# Side-chain replacements in a nanobody against an Aha1-like domain

Our target was the Activator of Hsp90 ATPase homologue 1/2-like C-terminal domain-containing protein from a Bacteroidota bacterium.

Target sequence: MAHIRLRRTIPADKSTVFDALTIQEYISGWFAPHVIATPVSGTYAAFAFDEDQHFKVLLSEIVRDEKIVWEYTGGNLDWDHSRIVFRLEETGKGKTLLTFSQSELPDTGKVDKWRNSWSNFLDQLKRFVLKELSHA

Starting nanobody, numbered sequentially along the chain: EVQLVESGGGLVQAGGSLRLFCAASGFTLSNSITAWLRQAPGKRREWVALIFADNDTIYADSVKDRFTISRDNAKNTVSLQMNSLKPEDTAIYFCARIDSGGNLLWGQGTQVTVSS

Modelled complex:
Amino acid sequence: MAHIRLRRTIPADKSTVFDALTIQEYISGWFAPHVIATPVSGTYAAFAFDEDQHFKVLLSEIVRDEKIVWEYTGGNLDWDHSRIVFRLEETGKGKTLLTFSQSELPDTGKVDKWRNSWSNFLDQLKRFVLKELSHA
Amino acid sequence: EVQLVESGGGLVQAGGSLRLFCAASGFTLSNSITAWLRQAPGKRREWVALIFADNDTIYADSVKDRFTISRDNAKNTVSLQMNSLKPEDTAIYFCARIDSGGNLLWGQGTQVTVSS
């Protein structure tokens, strides 16, 4: 099994970053254009990029402003059994350290592809937070 | 020519049921992601339900356990069975398909009005 770990410092409060990761309309601004999500533990979320790239996760754990867990439950990606974790830590001065991990990935030789994709998505998240949420 | 046409809307008493239909022409729904969305007066369009190509489904929490999305491949249709309707379910309901480019294709919508 393979693992991906990434980190980003985002100059915004934990609550702003948490909202970007959990509110359906905000997720559609940085991740997938088509999202169904309710930020409640035990619910399912779906992400569709197009008819060829889509998946569903169980929101198995949500701790306000601290932690979000997506467990892959189906779709057309090779992520069977994988678990995605977003952790938020305040670094002071209105900044948040986001720690991303994806574990239990099948060892299919595609780990670098997924790491690069997540690296790009986390950069999009940072831009979305700064341009769309922090200047309200 | 690719089209989606919604039907089955109407006026219904609270607690009642309706079944909406979405007919596709110019493409096959069996390998597509199909969704129902709705737009209430003065509100943004919101997702109601999705059905994936493998028949897995997901619902908005507000309709879970009351609405059922299903697909009939022989008729090339998707339907939405709506039970235990509430006035808050009053909206224009749209069927939509997500294409290979990630764009939504949807129809003109069908009005559902739930009276108290």
């Amino acid at each position: 099994m393979a693992h991906i770990r990434l980190r980003r410092t985002i100059p915004a409060d934990k609550s702003t970053v948490f909202d970007a990761l959990t509110i359906q309309e905000y997720i559609s601004g940085w991740f997938a254009p088509h999202v169904i999500a309710t930020p409640v533990s035990g619910t399912y979320a779906a992400f569709a990029f197009d008819e060829d790239q889509h998946f569903k996760v169980l929101l198995s754990e949500i701790v306000r402003d601290e932690k979000i867990v997506w467990e892959y439950t189906g779709g057309n990606l090779d992520w069977d059994h994988s678990r995605i974790v977003f952790r938020l830590e305040e670094t002071g001065k209105g900044k948040t350290l986001l720690t991303f991990s994806q574990s239990e990935l099948p060892d299919t030789g595609k780990v670098d592809k997924w790491r690069n994709s997540w690296s790009n998505f986390l950069d999009q998240l940072k831009r979305f937070v700064l341009k769309e949420l922090s200047h309200a | 020519e690719v089209q989606l046409v919604e039907s089955g809307g109407g006026l219904v008493q609270a607690g009642g049921s309706l079944r909406l239909f979405c007919a596709a022409s110019g493409f096959t729904l069996s390998n597509s992601i199909t969704a129902w969305l709705r737009q209430a007066p003065g509100k943004r369009r919101e997702w109601v339900a999705l059905i994936f190509a493998d028949n897995d489904t997901i619902y908005a929490d507000s309709v879970k356990d009351r609405f059922t999305i299903s697909r009939d491949n022989a008729k090339n249709t998707v339907s939405l069975q709506m039970n235990s309707l509430k006035p808050e379910d009053t909206a224009i309901y749209f069927c939509a398909r997500i294409d290979s480019g990630g764009n939504l294709l949807w129809g003109q919508g069908t009005q559902v009005t739930v009276s108290s």

Every structure and binding change you will hear about was predicted by computer, not measured.

## 1. L104Y

We began in the binder's CDR3 with L104Y, and predicted affinity decreased sharply from our baseline, the starting design. Leucine had rested against target H34. With tyrosine, no reliable binding pose emerged, perhaps because the ring needed more room.

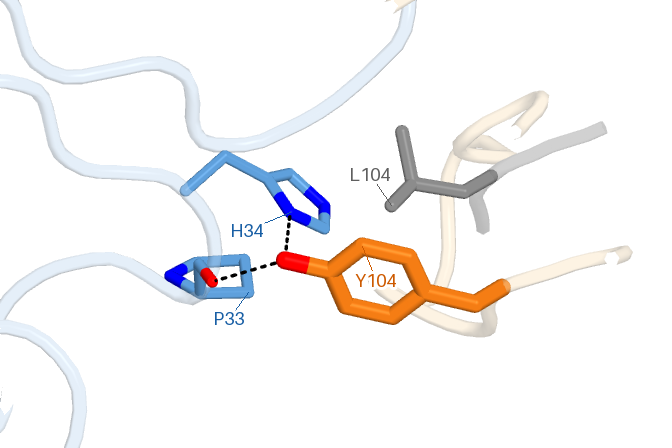
L104Y beside target P33 and H34, with the old side chain gray, the new one orange and target residues blue. Each close-up shows one of several predicted models, with close polar atoms joined by dashes; only those that persist from model to model count as bonds in the text.

## 2. L104T

At the same position, L104T also scored far below the baseline. Threonine is shorter and more polar, and the pose was again uncertain. Taken together, these mutants suggested that target H34 suited a medium-sized hydrophobic partner.

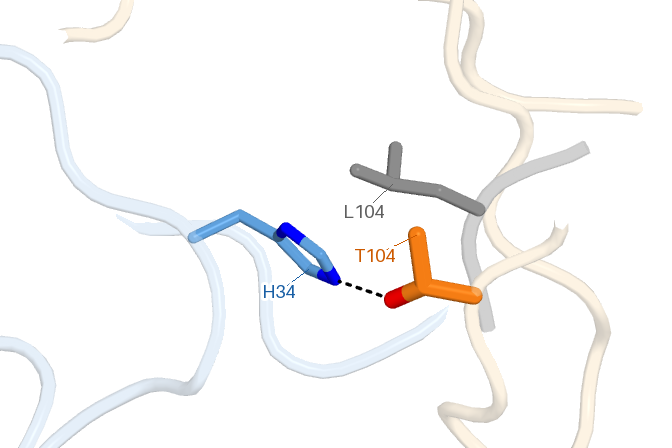
L104T near target H34.

## 3. F52W and D56T

Next came F52W and D56T in CDR2, and predicted affinity fell steeply. Binder F52 had packed against target H54 and K56, while binder D56 formed a salt bridge with that lysine. The mutant had no dependable pose. Was it the larger ring or the missing charge? We could not separate them.

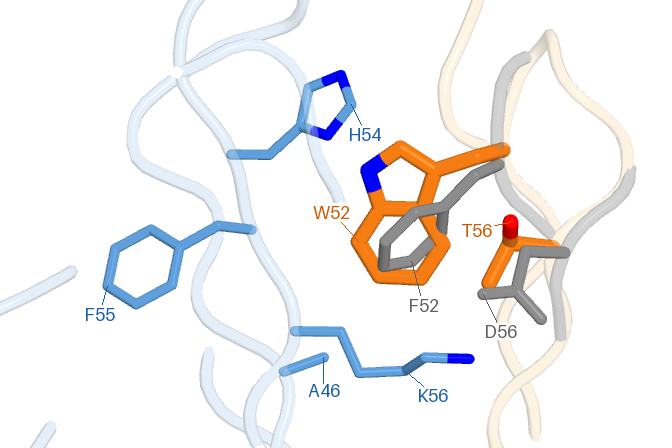
F52W and D56T, laid onto the earlier design's pose, with target A46, H54, F55 and K56.

## 4. I33H

In CDR1, I33H scored below the baseline. Isoleucine had lain against target E51 and H54, whereas histidine left the complex poorly defined. A polar ring may have been a poor substitute for that aliphatic surface.

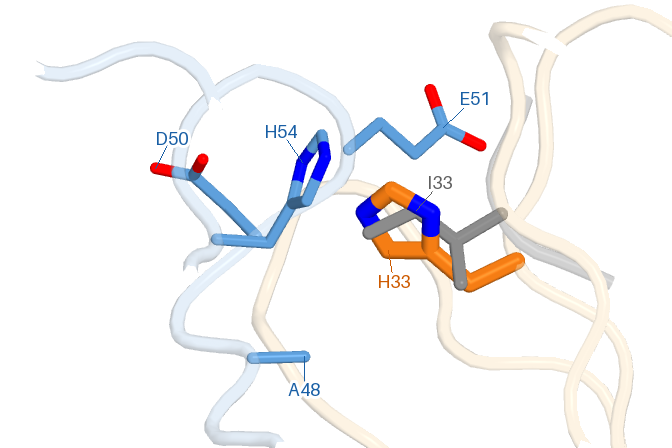
I33H with target A48, D50, E51 and H54.

## 5. D99L and G102S

With D99L and G102S in CDR3, predicted affinity was essentially unchanged. Both positions gave up backbone hydrogen bonds, 99 to target E51 and 102 to target H34, keeping only glancing contacts. Binder S100 also stopped packing on E51. However, binder G101 picked up a backbone hydrogen bond to H34, which may have compensated.

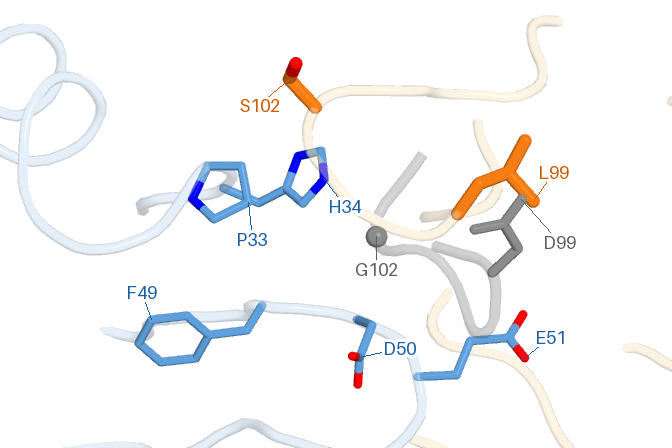
D99L and G102S with target P33, H34, F49, D50 and E51.

## 6. I58W

Back in CDR2, I58W brought a large decrease in predicted affinity. Look at what isoleucine had touched: target I36, Y44, A45, A46 and K56. Tryptophan was probably too bulky for so closely fitted a spot, and no convincing pose remained.

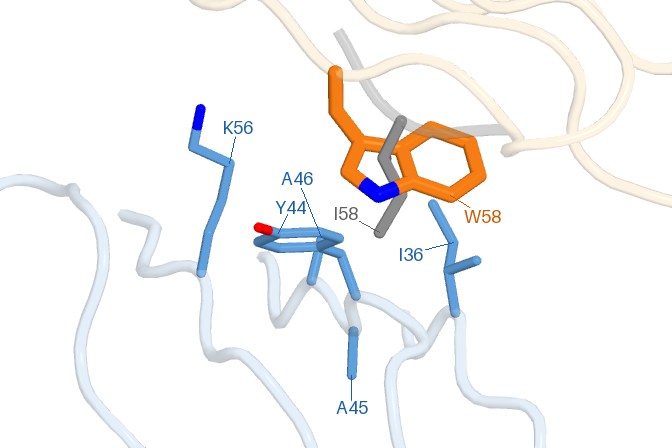
I58W with target I36, Y44, A45, A46 and K56.

## 7. I33Y and D99I

Combining I33Y in CDR1 with D99I in CDR3 put the mutant below the baseline. The originals had supplied packing on target E51 and H54 and a backbone hydrogen bond to E51, respectively. Now the binder could not be placed reliably. That echoed the earlier ring at 33, although either replacement could have been responsible.

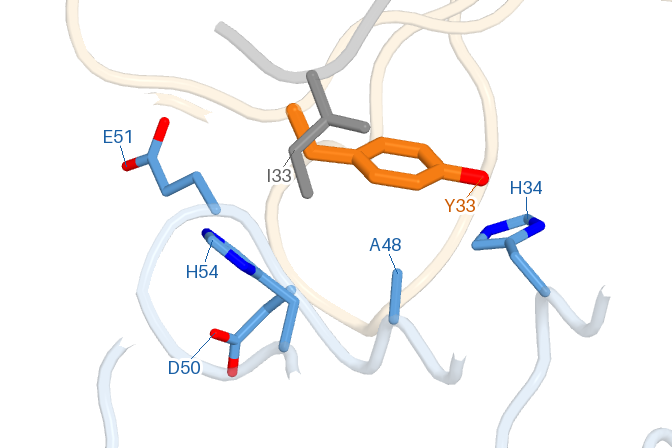
I33Y with target H34, A48, D50, E51 and H54.

## 8. I33L

With I33L in CDR1, predicted affinity increased, and this mutant became the baseline. Leucine packed on target E51 and H54 just as isoleucine had, while binder L50 lost its contact with target I36. The contacts did not explain the gain, though leucine's different branching may have fitted better.

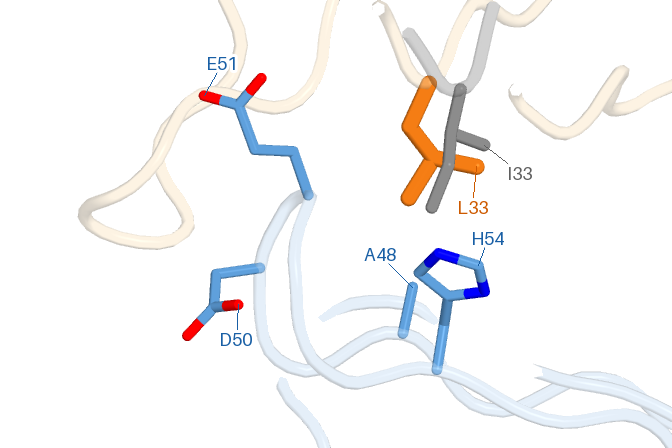
I33L with target A48, D50, E51 and H54.

## 9. D99L

On its own, D99L in CDR3 scored far above the baseline, and we carried it forward alongside I33L. The backbone hydrogen bond to target E51 stayed, while binder S100 lost its own bond to that residue. So why the gain? Target D50, E51 and D52 are all acidic, and removing a nearby negative charge plausibly eased repulsion.

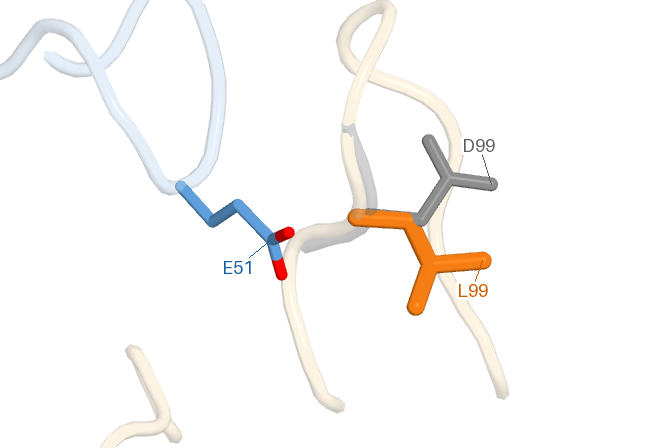
D99L near target E51.

## 10. I58F and R97N

Predicted affinity decreased steeply with I58F in CDR2 and R97N in CDR3. Isoleucine had covered target I36, Y44, A45 and A46, and arginine had formed a salt bridge with target E51. No trustworthy pose survived. Crowding at 58, loss of charge at 97, or both could have been the cause.

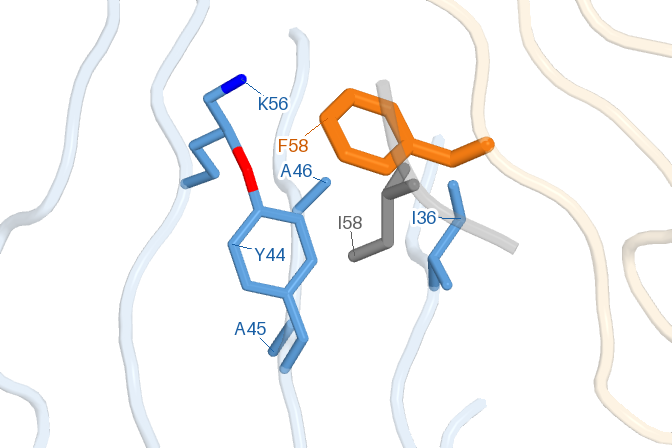
I58F with target I36, Y44, A45, A46 and K56.

## 11. L99Y

Returning to CDR3, L99Y scored below the baseline. Leucine's backbone hydrogen bond to target E51 gave way to faint contacts with D50 and E51, while binder G102 gained a backbone bond to target F49. The ring seemed to shift the loop, so being uncharged was apparently not the only requirement here.

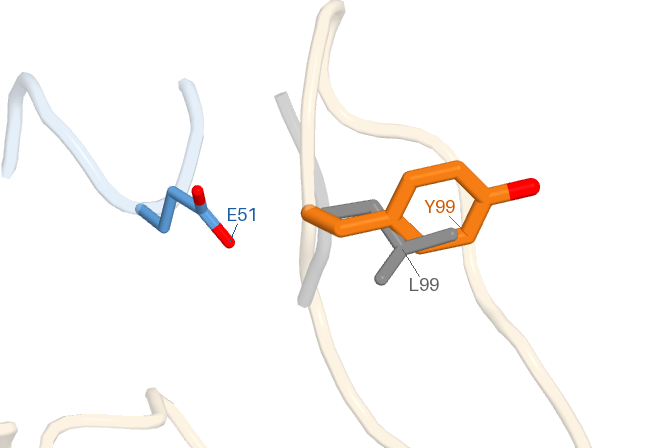
L99Y near target E51.

## 12. Y59I

Y59I, in CDR2, left predicted affinity about level, and we kept tyrosine. It had only grazed target I36, and isoleucine made no consistent contact. Unlike its neighbor at 58, this position appeared to contribute little.

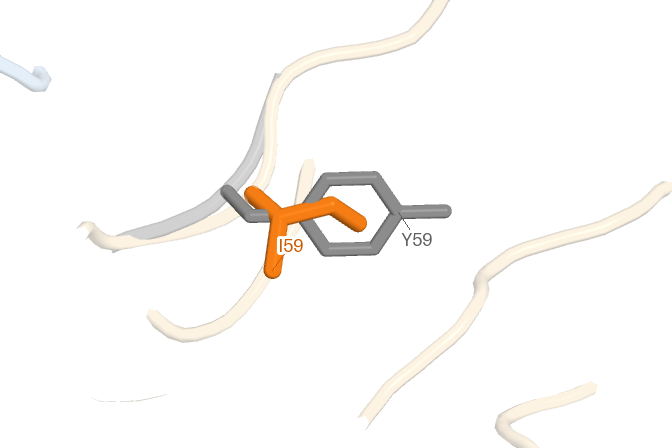
Y59I, with no target residue close enough to be drawn.

## 13. G101E

With G101E in CDR3, predicted affinity decreased. Glycine had brushed target D50, and glutamate only brushed F49 and D50. We had probably brought repulsion back to the acidic loop, although losing glycine's flexibility could also have mattered.

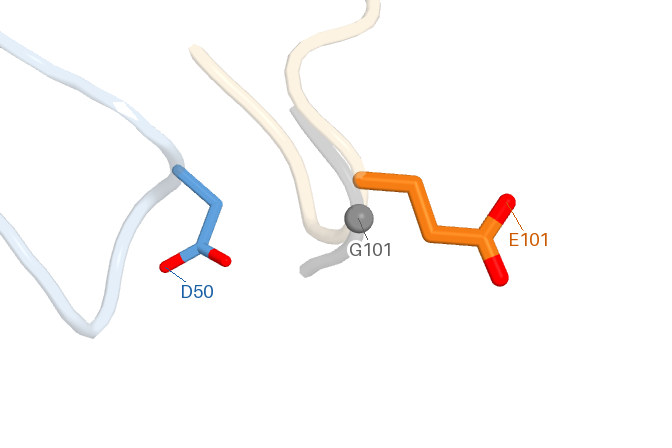
G101E near target D50.

## 14. S100R

One position earlier, S100R scored about even with the baseline and was not retained. Serine had skimmed target D50, E51 and D52. Arginine formed a salt bridge with D52, and binder G101 gained a backbone hydrogen bond to D50. Why no benefit? Perhaps these bonds merely repaid the cost of shedding water and ordering a long side chain.

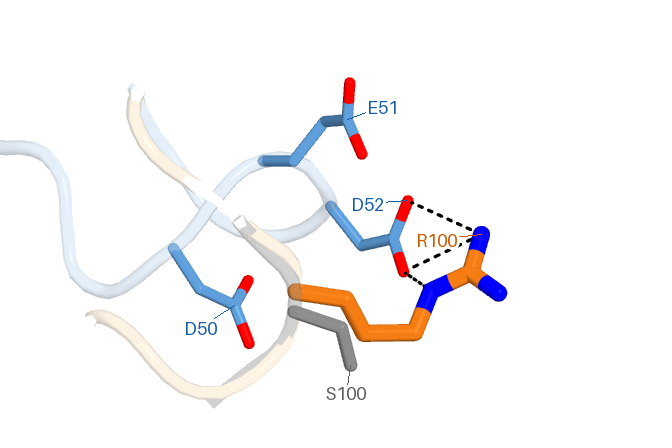
S100R with target D50, E51 and D52.

## 15. I98V

Trimming CDR3 with I98V decreased predicted affinity. Isoleucine had reached both target H34 and D50, but valine, one carbon smaller, held only D50. Binder L33 also lost its packing on target E51. That extra carbon seemed to help bridge the surface.

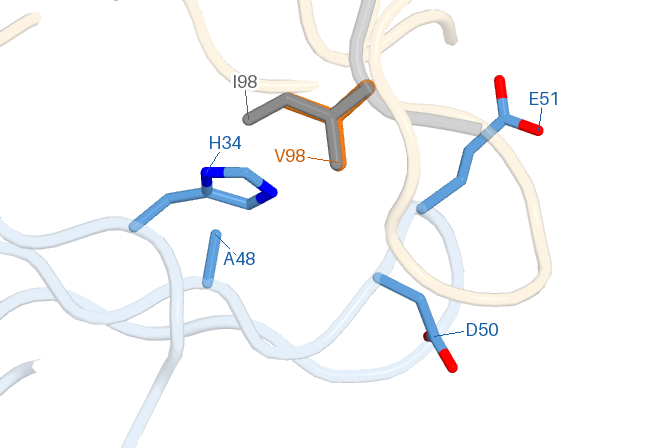
I98V with target H34, A48, D50 and E51.

## 16. A53P and S100K

Together, A53P in CDR2 and S100K in CDR3 scored above the baseline, and both were carried forward. Alanine had made no lasting contact, but proline packed on target H54. Lysine settled against target D52, which serine had only skimmed. Binder G101 gained a backbone hydrogen bond to target D50, while binder L33 let go of E51. Proline may have stiffened its loop, and lysine may have complemented the acidic patch, but neither was tested alone.

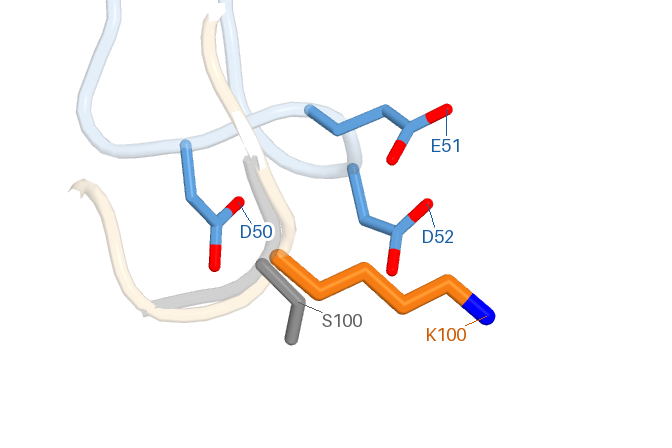
S100K with target D50, E51 and D52.

## 17. N103R

For N103R in CDR3, predicted affinity held roughly steady, so asparagine stayed. Neither side chain engaged the target consistently, though binder F52 gained packing on target F55. A positive charge without a partner apparently offered little.

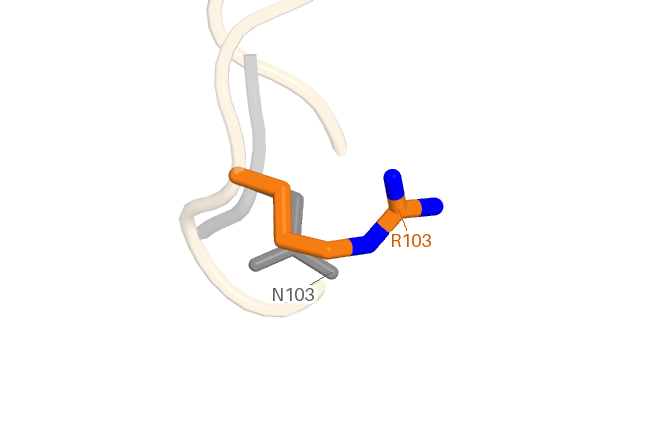
N103R, with no target residue close enough to be drawn.

## 18. G102S

G102S in CDR3, this time alone, scored below the baseline. Serine kept glycine's backbone hydrogen bond to target H34 and added packing on target P33, so the contacts did not account for the decrease. The loop may have preferred glycine's conformational freedom, which might also explain why pairing G102S with D99L had brought no gain.

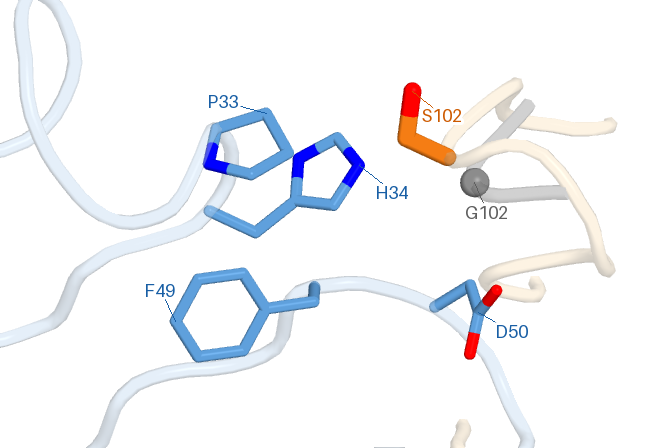
G102S with target P33, H34, F49 and D50.

## The resulting design

Our best design was mutant 16, carrying I33L, A53P, D99L and S100K. Its predicted affinity was far above the start's, with a confidently modelled interface.

Final sequence: EVQLVESGGGLVQAGGSLRLFCAASGFTLSNSLTAWLRQAPGKRREWVALIFPDNDTIYADSVKDRFTISRDNAKNTVSLQMNSLKPEDTAIYFCARILKGGNLLWGQGTQVTVSS

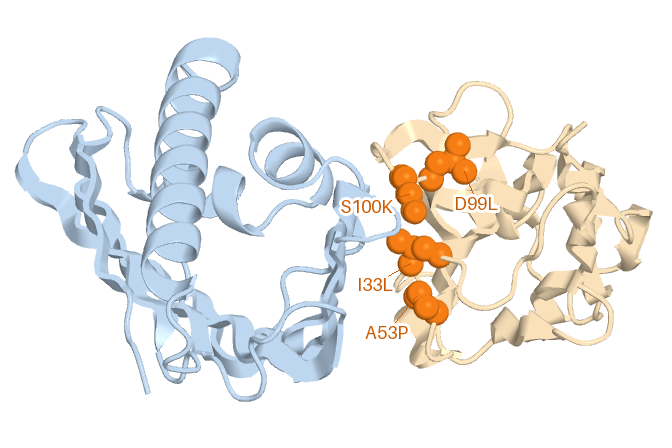
The whole final complex, with the target pale blue, the binder pale orange and side chains differing from the start as orange spheres.

## What this target wants

So what did the predictions favor? First, closely fitted aliphatic side chains: binder L33 on target H54, I58 on target I36, Y44, A45 and A46, and I98 and L104 on target H34. Binder F52 and P53 added packing on H54, while framework W47 met target H34 and I36, and framework D61 met target T38.

Second, they favored complementary charge. The best design kept salt bridges from binder R97 to target E51 and from binder D56 to target K56, though neither was tested in isolation. Beside the target's acidic loop, leucine at 99 gave the largest predicted gain. Lysine at 100 was compatible, but extra positive charge alone was not enough.

Third, they favored a CDR3 that could bond through its backbone, with binder L99, G101 and G102 reaching target E51, D50 and H34, respectively. On these predictions, you would keep both glycines and avoid acids at 99 and 101, rings at 33, 58, 99 and 104, and shorter side chains at 98 and 104.